Engineer: The target is a toxin from Hyphomicrobiales: MDIRWSDEKNDLLKLKFGFGFERIIIALSDGKLLSDRHHVNEERYPHQRQLIIEIEAYAFVVPYVETEDGIFLKTFFPSRKATRDYLKGEAP

The starting nanobody, numbered sequentially rather than by an antibody scheme, is: QVQLQESGGGLVQAGGSLRLSCAVSGITFSDSVLYWYRQAPGKQRELVAIIFISGGALYADSAKGRFTISRDNTKNTVYLQMDNLKPEDTAVYYCNALFRLRRYWGQGTQVTVSS

Folding the sequences together gives this model.
């Protein structure tokens, strides 16, 4: 019943982007979730889904998996394609 | 037409419990992310809980340990179980659904917690 992540991954993301998964939680709380979709490569990753999150007018892709008690966030990255598809146009 | 219809609000004494329901029609419920928000008089609307398509949940700090969001995809209904209620929980509670980039809101249900 909660959202979790690897502390080691979070530290790496903080070094790379200046923020970690905590910023994703803030965006979720602020109504910035754009989509909860299947992973684009369903064949290779059939159990993974992706949250598409708006942060400062840019879309971030947040791969996650379902756990017994909630969800586990694997990573996040900005996406020009998701920004185009979800913020500047209509998703299919 | 998309409709979100909340029910289950009312007056309850501090320490009591309520279960809110939100019946959803006009969209594919199983493909929707569901939310509960609340708004107290004179305050901005705030998130209470989210339940994702996978069934995982996120709670605001004020709700953790006391509130439980759940969904029943066979009844197209999202629930908020609220336990150990406090006067600070007094607010209008709103159901919200995210489906295909659109957000749909219910009318709200009043929850009043007396001391």
């Amino acid at each position: 019943m909660d959202i979790r992540w690897s502390d080691e991954k979070n530290d790496l993301l903080k070094l790379k982007f200046g923020f970690g998964f905590e910023r994703i939680i803030i965006a979720l709380s602020d109504g910035k979730l754009l989509s909860d979709r299947h992973h684009v490569n369903e064949e290779r990753y059939p159990h993974q889904r992706q949250l598409i999150i708006e942060i400062e007018a840019y879309a971030f892709v947040v791969p996650y998996v379902e756990t017994e008690d909630g969800i586990f966030l694997k990573t996040f990255f900005p996406s020009r394609k998701a920004t185009r598809d979800y913020l500047k146009g209509e998703a299919p | 037409q998309v409709q979100l219809q909340e029910s289950g609000g009312g007056l309850v004494q501090a320490g009591g419990s309520l279960r809110l329901s939100c019946a959803v029609s006009g969209i594919t419920f199983s493909d929707s992310v569901l939310y509960w928000y609340r708004q107290a008089p004179g305050k901005q609307r705030e998130l209470v809980a989210i339940i994702f398509i996978s069934g995982g949940a996120l709670y605001a700090d004020s709700a953790k340990g006391r509130f439980t969001i759940s969904r029943d995809n066979t009844k197209n209904t999202v629930y908020l179980q609220m336990d150990n209620l406090k006067p600070e929980d007094t607010a209008v509670y709103y159901c919200n659904a995210l489906f295909r980039l659109r957000r749909y809101w219910g009318q709200g249900t009043q929850v009043t917690v007396s001391s």

Analyst: Every structure and outcome here comes from computational prediction, with nothing measured in a lab.

Engineer: Does I53R, in the binder's CDR2, undermine what the starting design already does well?

Analyst: Yes, it undermines predicted binding. I53 rests against the target's D36 and R49 and hydrogen-bonds to D36 through its backbone. With arginine, no reliable pose emerges, perhaps because its positive charge would sit near R49.

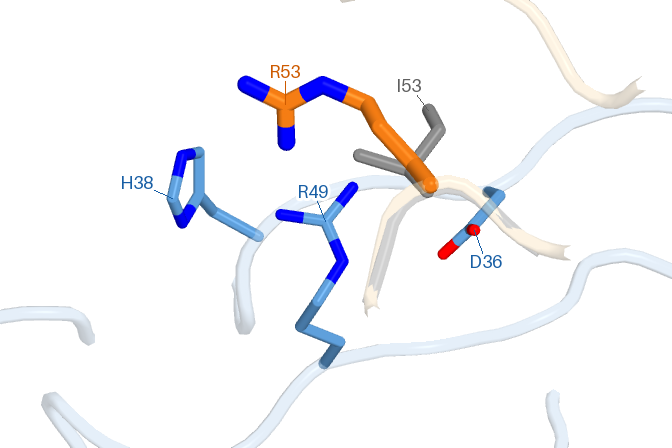
I53R is shown with the old side chain in gray, the new one in orange, and target residues D36, H38 and R49 in blue. Each close-up shows one of several predicted models, with close polar atoms joined by dashes; the text counts only contacts that most of the models share.

Engineer: True or false: with Y59F in CDR2, the binder no longer binds as well as the starting design.

Analyst: False; it is predicted to bind about as well. Either ring only grazes the target's M1, so the hydroxyl seems to add little in this setting. Y59 stays.

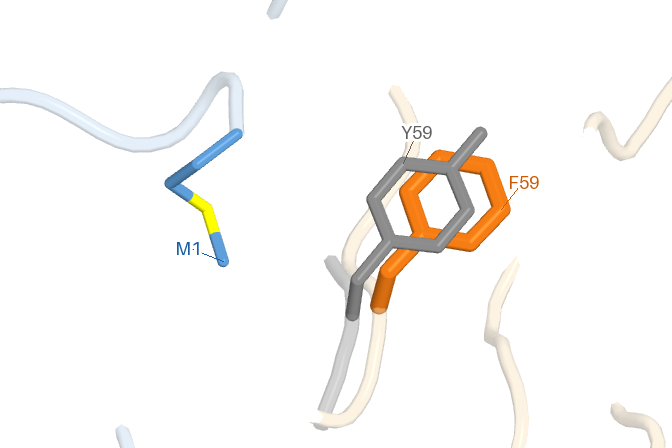
Y59F is shown beside the target's M1.

Engineer: Claim: the A57Y variant, also in CDR2, is a better binder. Agree or disagree?

Analyst: Disagree; it is predicted to bind worse. A57 lies at the fringe of the target's M1, D2 and I3, and with tyrosine the binder cannot be placed with confidence. There may be too little room for a large ring.

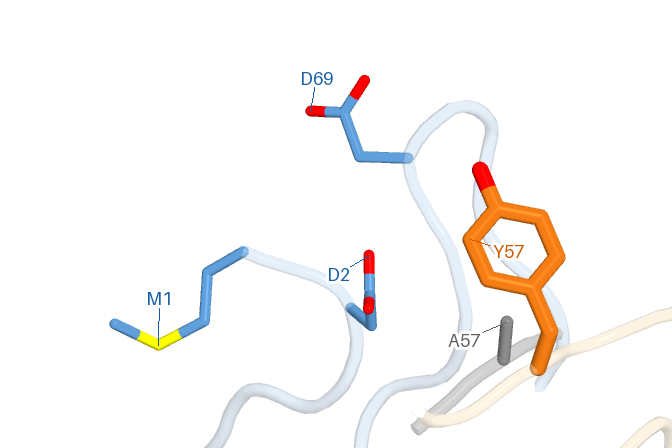
A57Y is shown with target residues M1, D2 and D69.

Engineer: Is Y35L, in CDR1, harmful or helpful?

Analyst: Neither, going by the prediction. Y35 just brushes the target's L28 and L33, while leucine makes no consistent contact. Giving up so marginal a contact apparently costs little, and the edit is not kept.

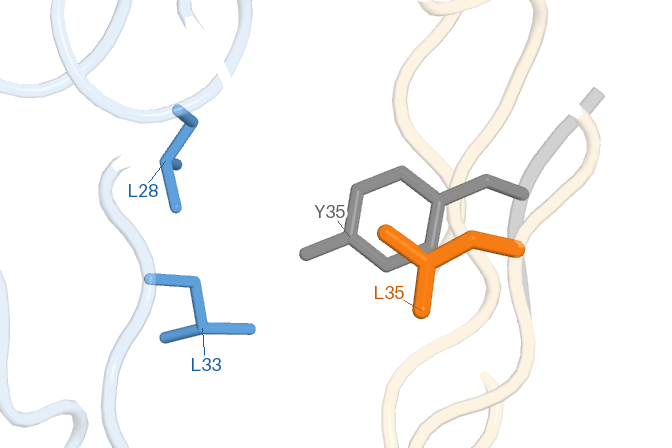
Y35L appears with target residues L28 and L33.

Engineer: Does I53T, in CDR2, cost us anything in binding?

Analyst: Yes, predicted binding drops. Isoleucine's fit against the target's D36 and R49 gives way to an uncertain pose. Threonine is branched too, but smaller and polar. Since arginine also does worse, this position probably needs nonpolar bulk.

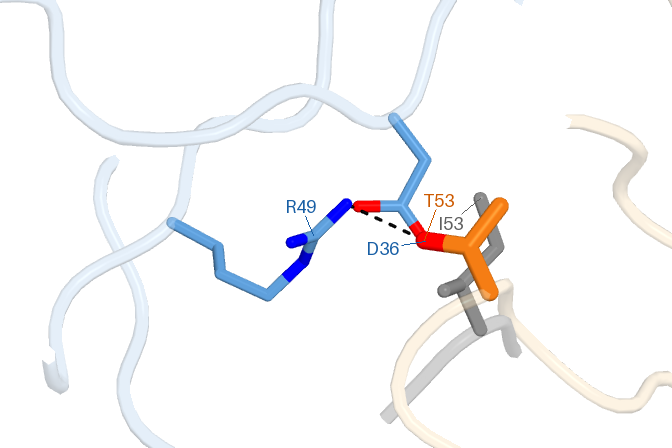
I53T appears with target residues D36 and R49.

Engineer: Where does the CDR3 variant L101V land relative to the best design so far?

Analyst: On par in the predictions, so the starting design stands. L101 lies against the target's L34, Y86 and A91, whereas the shorter valine keeps only Y86. Leucine's extra reach seems dispensable.

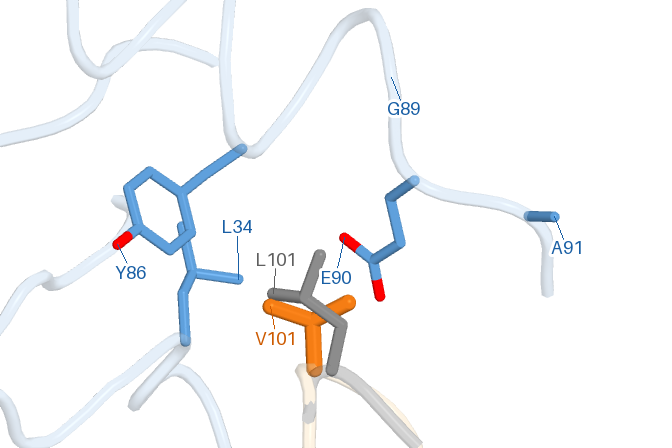
L101V is shown with target residues including L34, Y86 and A91.

Engineer: Does L58R, in CDR2, undermine what the binder already does well?

Analyst: Yes, severely, according to the prediction. L58 nestles against the target's I3 and L28, and the arginine variant has no dependable pose. A likely reason is that these hydrocarbon side chains cannot compensate a charged group for the water it would lose.

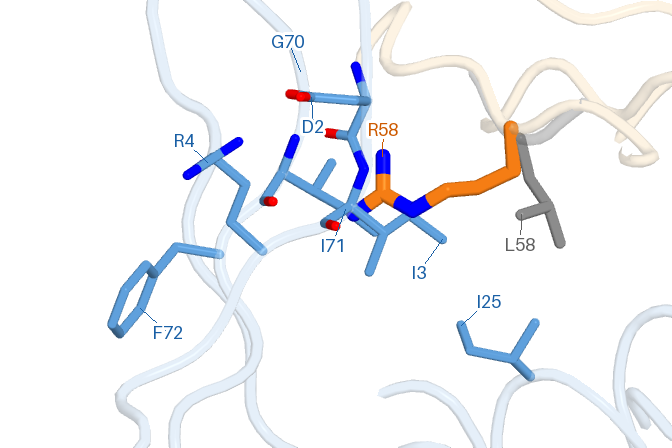
The L58R variant is laid onto the earlier design's pose, with target residues including I3, R4, I25 and I71.

Engineer: True or false: with L58Y at that same position, the binder no longer binds as well.

Analyst: False; it is now predicted to bind better, and L58Y is carried forward. Tyrosine keeps leucine's contact with the target's I3 and meets I25 in place of L28. An uncharged aromatic ring may cover this hydrophobic surface more effectively than leucine, without arginine's penalty.

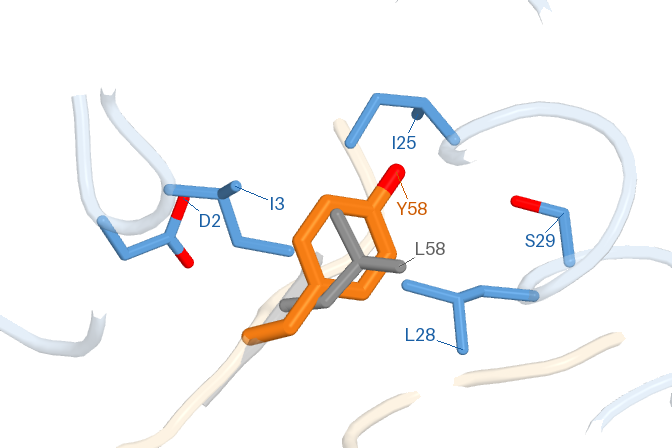
L58Y is shown with target residues including I3, I25, L28 and S29.

Engineer: Claim: adding V33N in CDR1 beats the best design so far. Agree or disagree?

Analyst: Disagree; modelled binding is weaker. V33 sits against the target's L33 and D36, but asparagine holds no lasting contact, and the binder adopts a different pose. A polar amide probably suits L33 poorly, though the shift makes the local cause hard to separate.

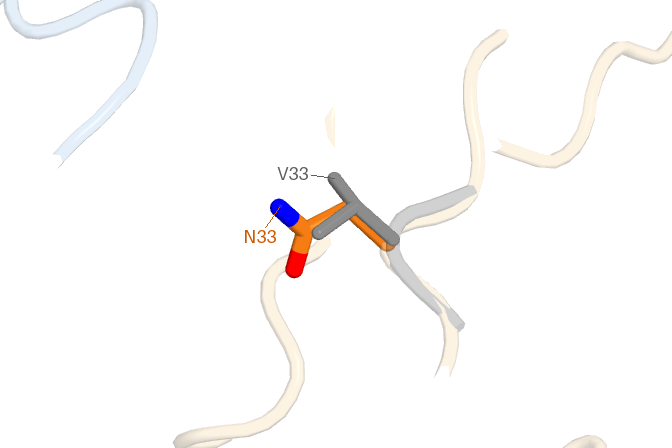
V33N is shown with the old binder laid onto the new pose and no target residue near enough to draw.

Engineer: Is L98M, in CDR3, harmful or helpful?

Analyst: Harmful, the prediction suggests. Methionine retains leucine's contacts with the target's L33 and L34 and adds S35. Elsewhere, binder Y58 gains a hydrogen bond to target S29, while binder R103 stops packing against target G31. These mixed changes don't readily explain the decline. L98 stays.

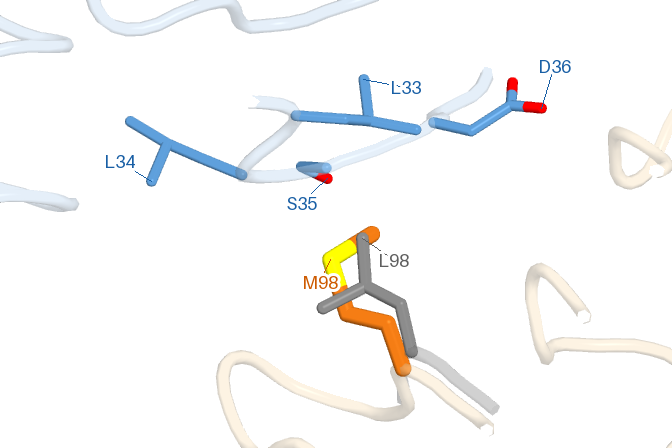
L98M appears with target residues L33, L34, S35 and D36.

Engineer: Does S54R, in CDR2, cost us any binding?

Analyst: No cost; computed binding holds. Serine contacts the target's Y64 and E66, while arginine lies against R49 and E66. Attraction to the negative E66 may offset repulsion from the nearby positive R49. With no gain, S54 remains.

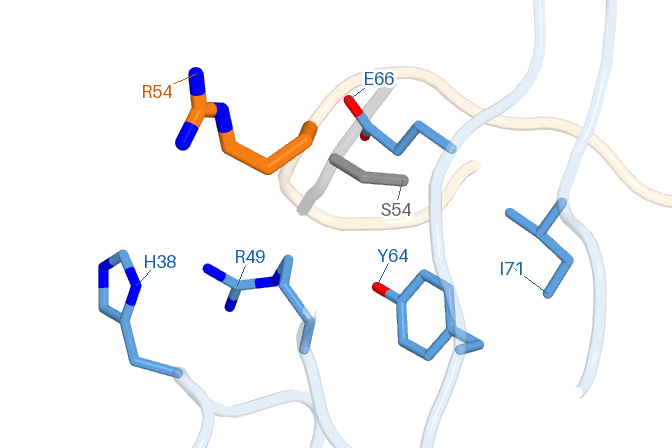
S54R is shown with target residues including R49, Y64 and E66.

Engineer: Where does F52R, in CDR2, land relative to the best design so far?

Analyst: Far below it in predicted binding. F52 sits among the target's L28, L33, L51 and I71, and arginine leaves no trustworthy pose. The ring appears to be a hydrophobic anchor that a flexible, charged side chain cannot replace.

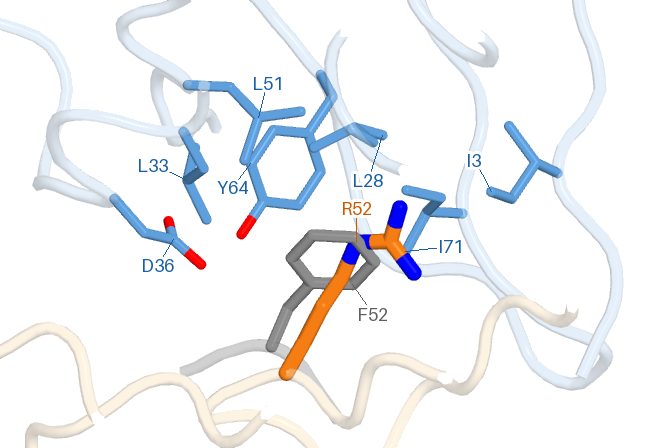
F52R is shown with target residues including L28, L33, L51 and I71.

Engineer: Does Y59M, in CDR2, undermine what the L58Y design does well?

Analyst: No, it builds on it with a large predicted gain, and is kept. In the L58Y design, Y59 leans on the target's D2 and hydrogen-bonds to it through the backbone. Methionine settles against target M1 instead. Binder A57 also gains a backbone-to-backbone hydrogen bond with D2, and binder T68 meets M1.

A flexible nonpolar chain may accommodate the target's N-terminus better than a rigid ring. That would fit the neutral Y59F result, although that variant lacks L58Y.

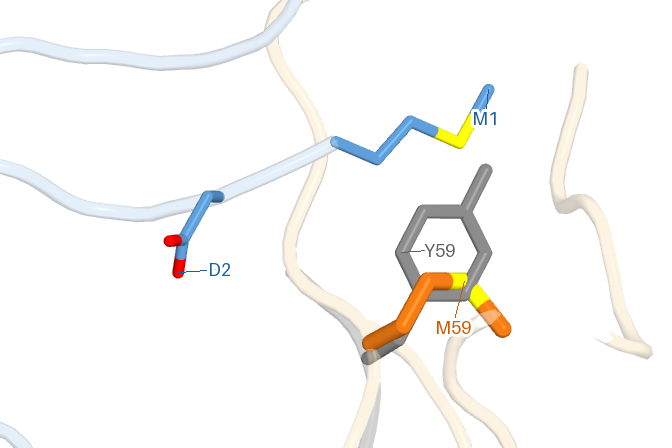
Y59M appears beside target residues M1 and D2.

Engineer: True or false: with G55N in CDR2, binding falls short of the best design so far.

Analyst: False; expected binding is about the same. Glycine and asparagine both merely skim the target's E66, so the added amide seems to find little to do. G55 stays.

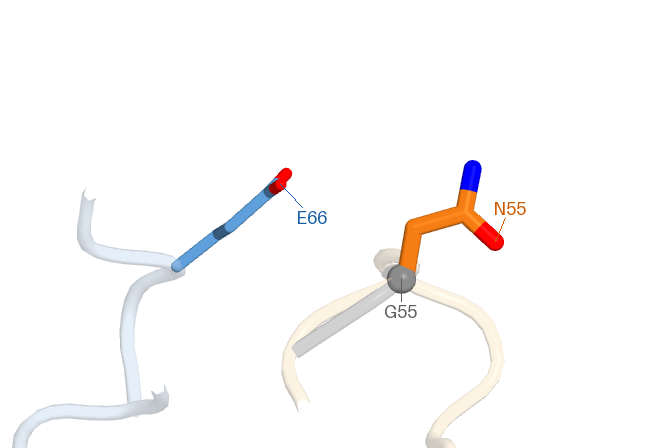
G55N is shown with the target's E66.

Engineer: Claim: the CDR3 variant R103L is a better binder. Agree or disagree?

Analyst: Disagree; it is expected to bind worse. R103 hydrogen-bonds to the target's backbone at G31 and L33 and rests against G31. Leucine makes no stable contact, and binder F52 also loses touch with target L33. The likely problem is that leucine's side chain has neither arginine's reach nor its hydrogen-bond donors.

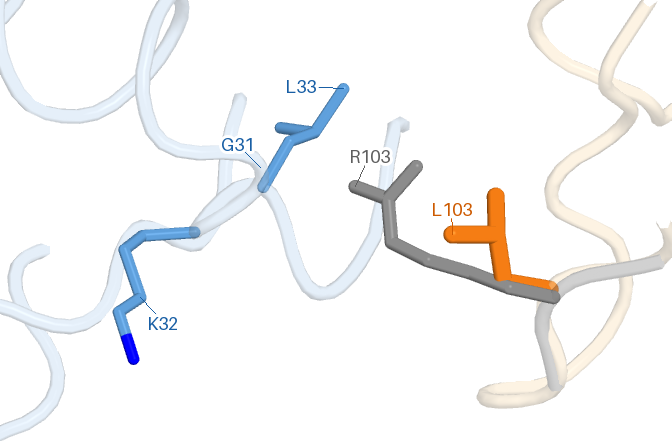
R103L appears with target residues G31, K32 and L33.

Engineer: Is Y35F, in CDR1, harmful or helpful?

Analyst: Helpful, by the prediction, and it is kept. Tyrosine only grazes the target's L33, whereas phenylalanine packs against it, although binder R103 loses its hydrogen bond to the backbone of target G31. Removing the hydroxyl may let the ring settle onto this nonpolar surface. The earlier Y35L also removes it but brings no gain, suggesting that the ring's reach matters too.

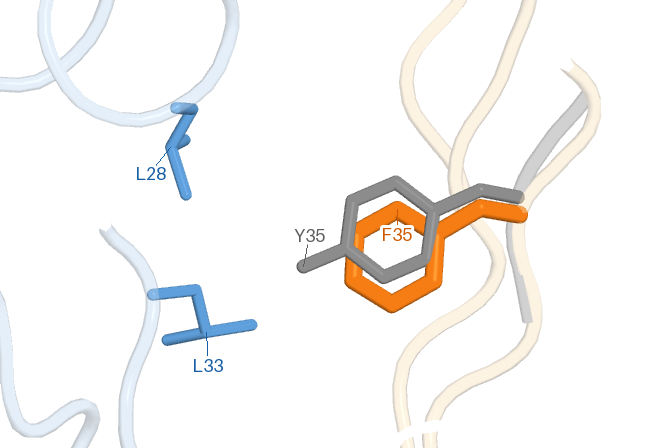
Y35F is shown with target residues L28 and L33.

Engineer: Which design is best overall?

Analyst: The one combining Y35F, L58Y and Y59M, which has a confidently modelled interface and is predicted to bind far better than the start: QVQLQESGGGLVQAGGSLRLSCAVSGITFSDSVLFWYRQAPGKQRELVAIIFISGGAYMADSAKGRFTISRDNTKNTVYLQMDNLKPEDTAVYYCNALFRLRRYWGQGTQVTVSS

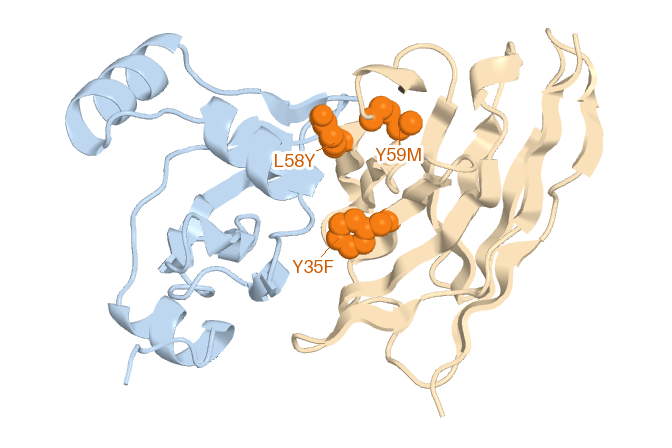
The whole final complex is shown with the target in pale blue, the binder in pale orange, and side chains that differ from the start as orange spheres.

Engineer: What does this target want from a binder?

Analyst: The predictions favor hydrophobic coverage supported by a few polar contacts. Binder F52 supplies an aromatic anchor against the target's I3, L51 and I71 in the final design, with binder Y58 also on I3 and binder I50 on target L28. Around target L33, they favor the binder's nonpolar V33, F35 and L98. Binder position 53 does best with isoleucine against target D36 and R49, and position 59 with flexible methionine against target M1.

Binder R103 appears worth keeping for its hydrogen bond to the backbone of target L33. The final model also has a salt bridge from binder K64 to target D2, though no variant tests it. Binder positions 54, 55 and 101 tolerate the substitutions tried.

The predictions disfavor arginine at binder positions 52 and 58 most strongly. They also argue against polar or charged replacements at 53, asparagine at 33, a bulky ring at 57, methionine at 98 and leucine at 103.